# Fitting a nanobody to a PaaI family thioesterase

How does a binder cover greasy side chains when charged ones lie among them? This site, on a PaaI family thioesterase from Sphingomonas lacunae, mixes leucine, valine and isoleucine with arginine and aspartate. Every structure and outcome here is computed, not measured.

Target: MPPYARGLDVAIDGEMDGRAVLIMPWSKKVMGRPGFFHGGAITGLLELAGLVLLRDRLALEDPTARFKPINVTTSFMRGAVERDCRAVAQVERLGRNLANISAIAWQDSPDKPIASAQLAYRIRRGG

Starting nanobody: QVQLQESGGGLVQAGGSLRLSCAASGITSSFNIMAWYRQTPGKQRERIAIISLFGLINYVDSVKGRFTISRDDAKNTMYLQMNSLIPEDTAVYYCNLLDALYYPGEEFWGRGTQVTVSS

Numbering is sequential along each chain, not by an antibody scheme. Mutations always belong to the binder, and each round is compared with the working design, the best so far.

## Round 1

Problem: What comes of asparagine in place of Ser30, valine in place of Ile33, aspartate in place of Tyr102 and methionine in place of Tyr103?

Solution: The set is computed to be unfavorable and is dropped. In CDR3, Tyr103 touches the target's Met1, Leu51, Phe67, Lys68 and Pro69, whereas methionine keeps only Leu51. Asp102 loses target Arg6, and both CDR1 positions loosen, so no single cause stands out.

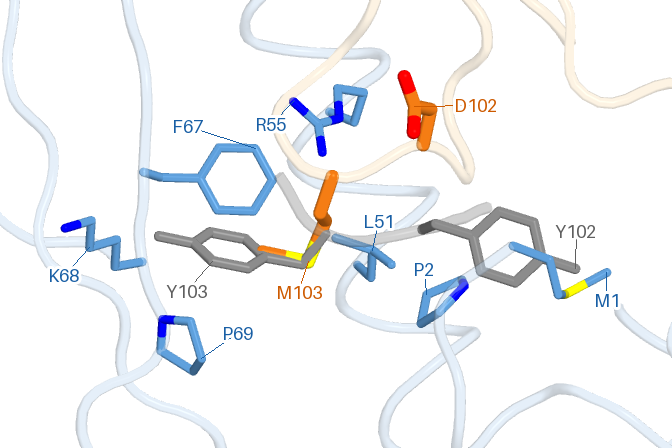
Met103 and Asp102 near target Leu51, Arg55 and Phe67, with old side chains gray, new ones orange and target residues blue. These views use one predicted model apiece and draw its polar contacts as dashes; a bond that most other predictions lack is treated as absent in the text.

## Round 2

Problem: How do threonine in place of Ile50 and methionine in place of Asn58 fare?

Solution: They are predicted to diminish binding and are discarded. Both CDR2 positions face a target helix, where Thr50 loses Ala59 and Met58 gives up a hydrogen bond to the Leu60 backbone, only grazing that residue.

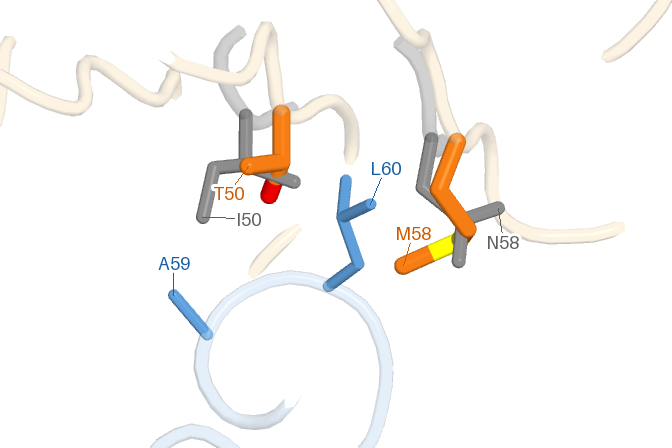
Thr50 and Met58 with target Ala59 and Leu60.

## Round 3

Problem: What about phenylalanine in place of Ser30 and methionine in place of Ile57?

Solution: The pair is predicted to be very harmful and is rejected. No reliable complex emerges. Phenylalanine cannot copy serine's hydrogen bond to the backbone of target Ile12 and may crowd that strand, though Met57 could contribute.

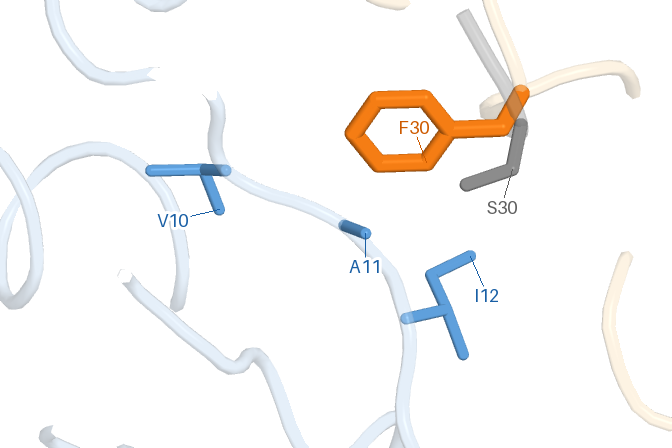
Phe30 in place of serine, with target Val10, Ala11 and Ile12.

## Round 4

Problem: What follows from aspartate in place of both Ala100 and Tyr103?

Solution: This is computed to be strongly unfavorable and is abandoned. The model finds no convincing binding arrangement. Ala100 rests against target Arg55, which might seem to invite an acid, but swapping Tyr103's ring for a charge probably suits the nonpolar Leu51, Phe67 and Pro69 poorly.

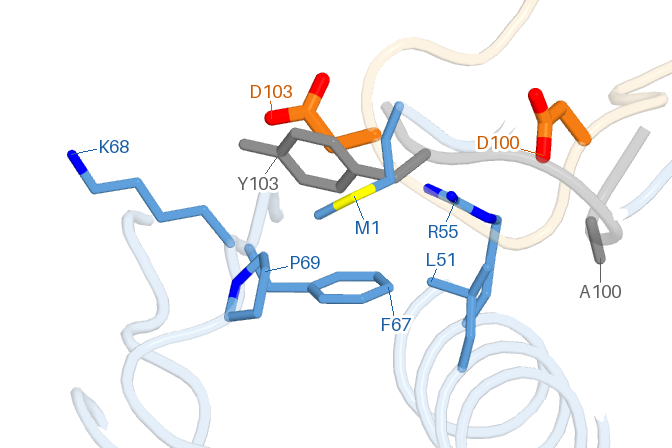
Asp103 and Asp100, overlaid on the earlier pose, with target Leu51, Arg55 and Phe67.

## Round 5

Problem: What happens with leucine in place of Phe54 and glutamate in place of Pro104?

Solution: The pair is predicted to boost binding and joins the working design. Leu54 keeps the ring's contacts with target Gly18, Arg19 and Ala20, trading Asp56 for Glu15. The backbone hydrogen bond at 104 moves from target Arg55 to Arg66, while binder Tyr103 bonds to Arg55 and reaches Tyr121. Either mutation could be responsible.

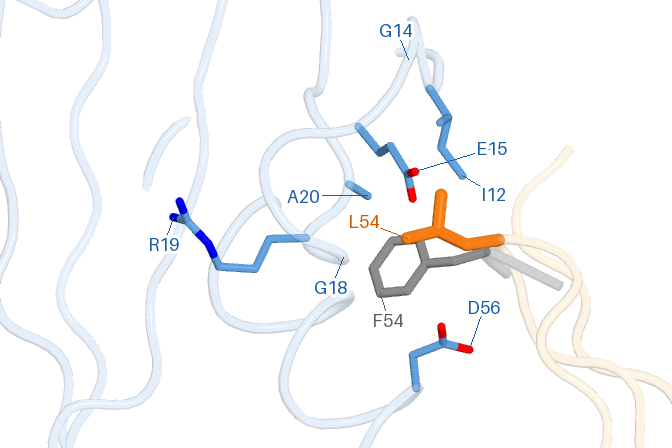
Leu54 in place of phenylalanine, with target Glu15, Gly18, Arg19 and Ala20.

## Round 6

Problem: How does the design respond to glutamate in place of Leu56 and threonine in place of Tyr102?

Solution: The combination is computed to be favorable and is kept. Glu56 lies against target Leu60, as leucine does. Thr102 exchanges the target's Arg6 for Met1 and preserves its backbone hydrogen bond to Arg55. These contacts do not clearly explain the gain.

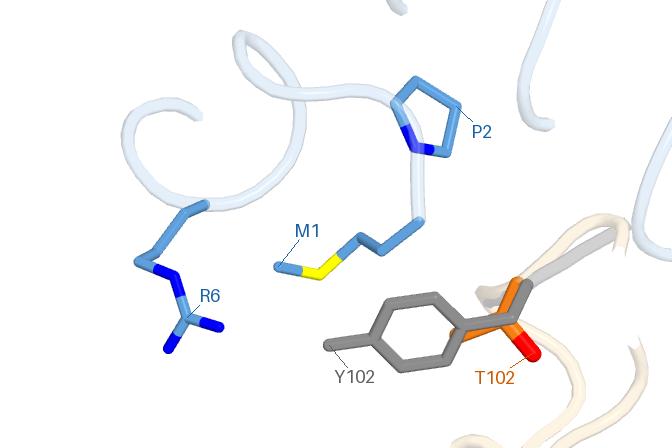
Thr102 in place of tyrosine, with target Met1, Pro2 and Arg6.

## Round 7

Problem: What does tyrosine do in place of both Phe31 and Leu53?

Solution: It is predicted to diminish binding sharply, and neither mutation stays. Phe31 sits among the target's Val10, Ala11, Ile12, Leu22 and Val52. Tyr31 adds hydrogen bonds to the target backbone, but burying its hydroxyl may be costly. Tyr53 loses a backbone bond to target Asp56, and binder Glu56 now approaches that like charge.

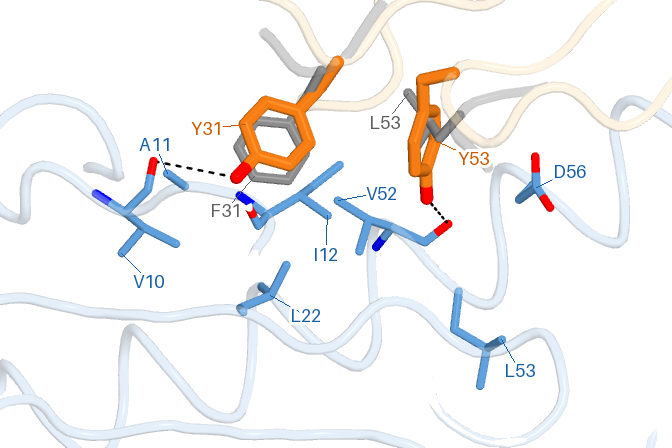
Tyr31 and Tyr53 with target Val10, Ile12, Val52 and Asp56.

## Round 8

Problem: Where do glutamate in place of Leu53 and serine in place of Leu101 lead?

Solution: They are predicted to be harmful and are set aside. Leu53 contacts target Val52 and Asp56, whereas Glu53 loses the backbone bond to Asp56 and probably repels its carboxylate. Ser101 trades light nonpolar contacts for a backbone bond with target Met1.

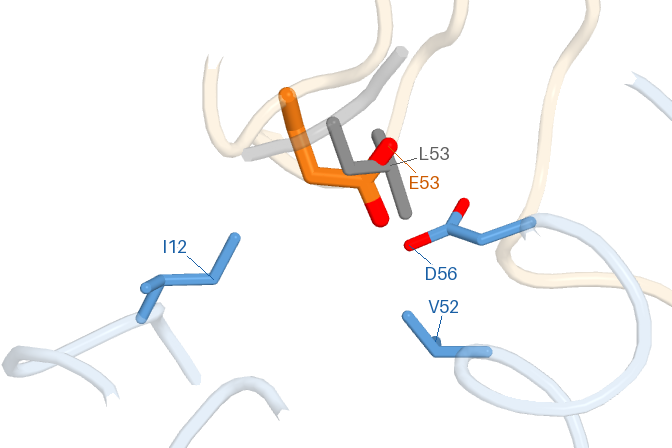
Glu53 in place of leucine, with target Ile12, Val52 and Asp56.

## Round 9

Problem: What results from glycine in place of Ser30 and threonine in place of Leu53?

Solution: The pair is predicted to be harmless, but brings no gain and is not adopted. Position 30 only brushes the target either way. Thr53 preserves leucine's contacts and adds a hydrogen bond to target Asp56, while binder Ser52 loses one, perhaps an even exchange.

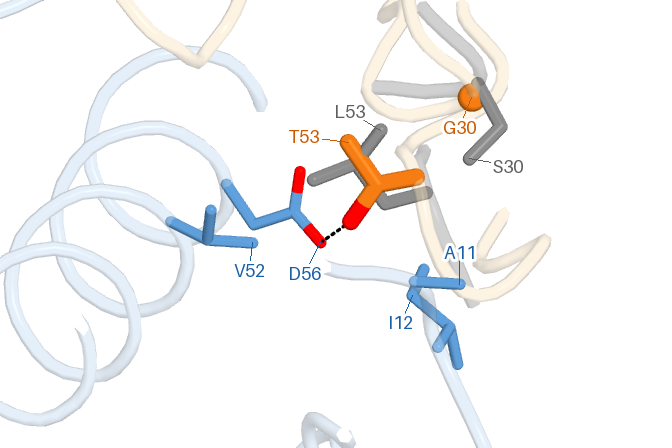
Thr53 and Gly30 with target Ile12, Val52 and Asp56.

## Round 10

Problem: How do arginine in place of Ile50 and glutamine in place of Glu104 compare?

Solution: They are computed to be neutral, so the working design stands. Position 50 shifts from target Ala59 to Leu60. Both side chains at 104 merely skim target Arg55 and Arg66, suggesting that the negative charge matters little.

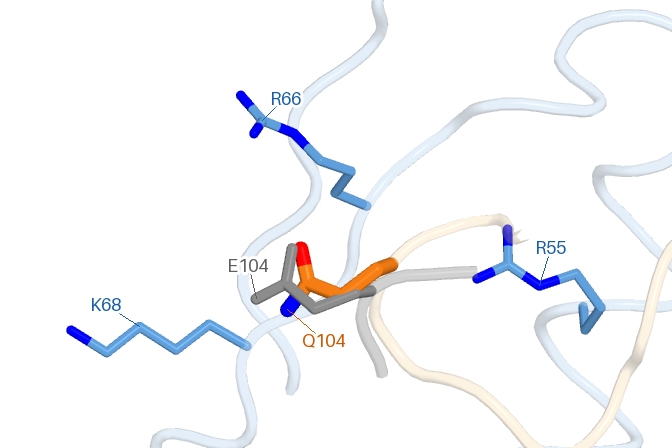
Gln104 in place of glutamate, with target Arg55, Arg66 and Lys68.

## Round 11

Problem: What is the effect of serine in place of Ile50 and lysine in place of Leu54?

Solution: The pair is computed to be unfavorable and is left behind. Ser50 loses target Ala59 and finds no lasting partner. Lys54 hydrogen-bonds to target Gly18 and Asp56 but gives up leucine's snug fit along Gly18 to Ala20. The new bonds apparently cannot repay the lost packing.

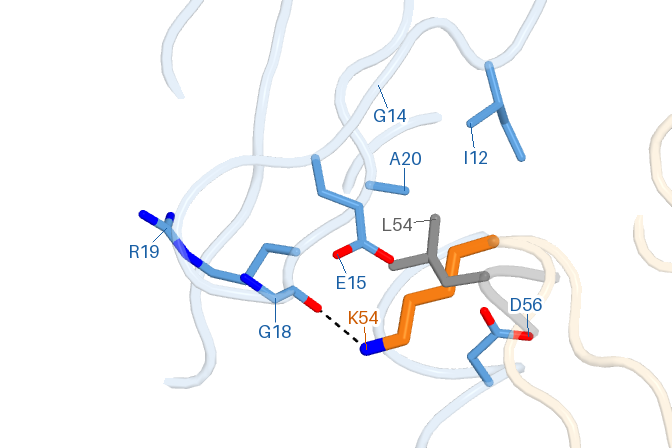
Lys54 in place of leucine, with target Gly18, Arg19, Ala20 and Asp56.

## Round 12

Problem: What about threonine in place of Ile50, isoleucine in place of both Leu53 and Ala100, and phenylalanine in place of Leu101?

Solution: The set is predicted to be very harmful and is discarded. Ile53 adds target Ile12, Ile100 adds Val52, and Phe101 settles against Ala5, Arg6 and Leu48. CDR2 loosens around target Ala59 and Leu60, but the contacts hardly account for so large a setback.

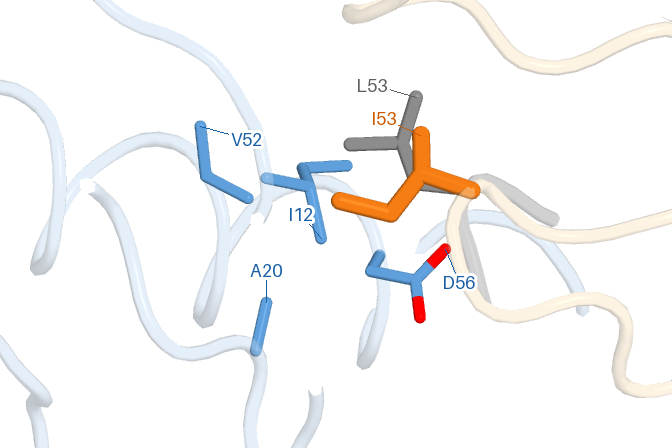
Ile53 in place of leucine, with target Ile12, Val52 and Asp56.

## Round 13

Problem: What comes of tyrosine in place of Asn32, alanine in place of Ile33, arginine in place of Asn58 and leucine in place of Ala100?

Solution: Together they are predicted to be helpful, and all are carried forward. Leu100 extends from target Arg55 to Val52 and Asp56, while Ala33 withdraws from that helix, possibly making room. Arg58 lies against target Leu60 without asparagine's hydrogen bond, and Tyr32 makes no stable contact. Credit cannot be assigned individually.

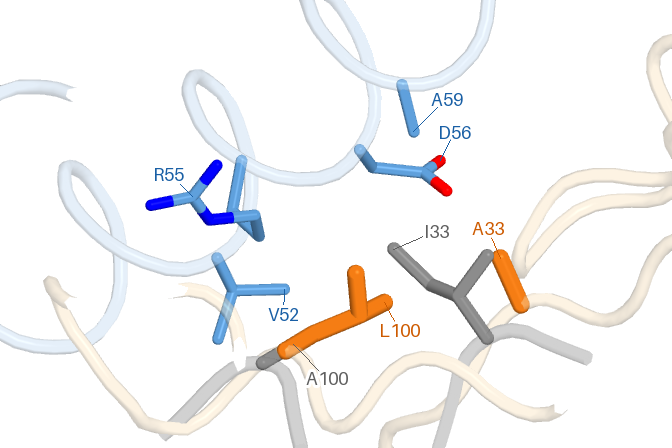
Leu100 and Ala33 with target Val52, Arg55, Asp56 and Ala59.

## Round 14

Problem: What happens with threonine in place of Ile50 and asparagine in place of Ser52?

Solution: The pair is predicted to leave binding about unchanged and is not kept. Asn52 adds a hydrogen bond to target Asp56, and Thr50 moves from Ala59 to Leu60. Threonine is tolerated here, so it may not be what hurts in rounds 2 and 12.

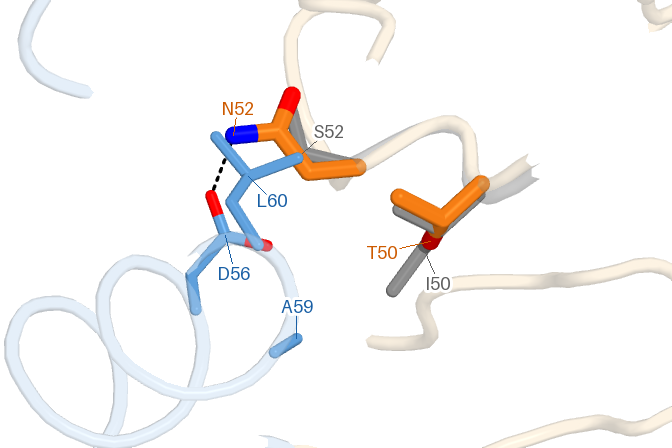
Asn52 and Thr50 with target Asp56, Ala59 and Leu60.

## Round 15

Problem: How do histidine in place of Phe31, isoleucine in place of Leu100, phenylalanine in place of Leu101 and aspartate in place of Tyr103 fare?

Solution: They are computed to be strongly unfavorable and are rejected. His31 retains only target Ile12, while Asp103 loses the target's Tyr4, Leu51, Phe67, Pro69 and Tyr121. Ile100 keeps leucine's partners, and Phe101 shifts from target Leu48 toward Ile12 and Val52. The uncovered nonpolar patches are the likeliest cause.

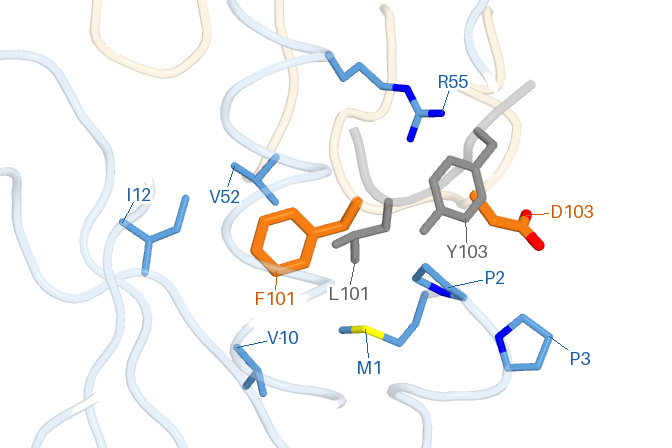
Asp103 and Phe101 with target Met1, Pro2, Val52 and Arg55.

## What the target wants

The best design combines rounds 5, 6 and 13 and is predicted to bind far better than the start.

Final nanobody: QVQLQESGGGLVQAGGSLRLSCAASGITSSFYAMAWYRQTPGKQRERIAIISLLGEIRYVDSVKGRFTISRDDAKNTMYLQMNSLIPEDTAVYYCNLLDLLTYEGEEFWGRGTQVTVSS

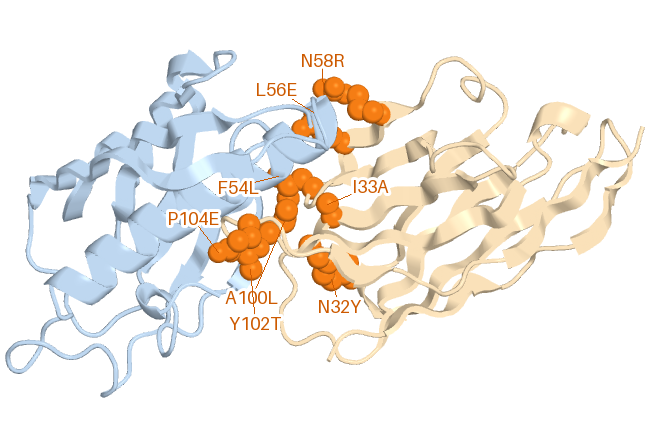
The final complex, target pale blue and binder pale orange, with side chains that differ from the start as orange spheres.

The predictions favor two aromatic anchors on the binder: Phe31 against the target's Val10 to Ile12, Leu22 and Val52, and Tyr103 against Leu51, Phe67, Pro69 and Tyr121. Every variant replacing either fares worse, though always alongside other mutations.

Leucines suit binder position 54, along target Gly18 to Ala20; position 100, against Val52 and Arg55; and position 101, beside Leu48. Position 53 takes leucine or threonine, keeping its backbone bond to target Asp56. Framework Arg47 bonds to the backbone of target Ala59 and Leu60, while binder positions 50 and 104 tolerate variety.

The predictions argue against an acid at 53 or 103, a bulky ring at 30, 53 or 101, and trading nonpolar packing for extra hydrogen bonds.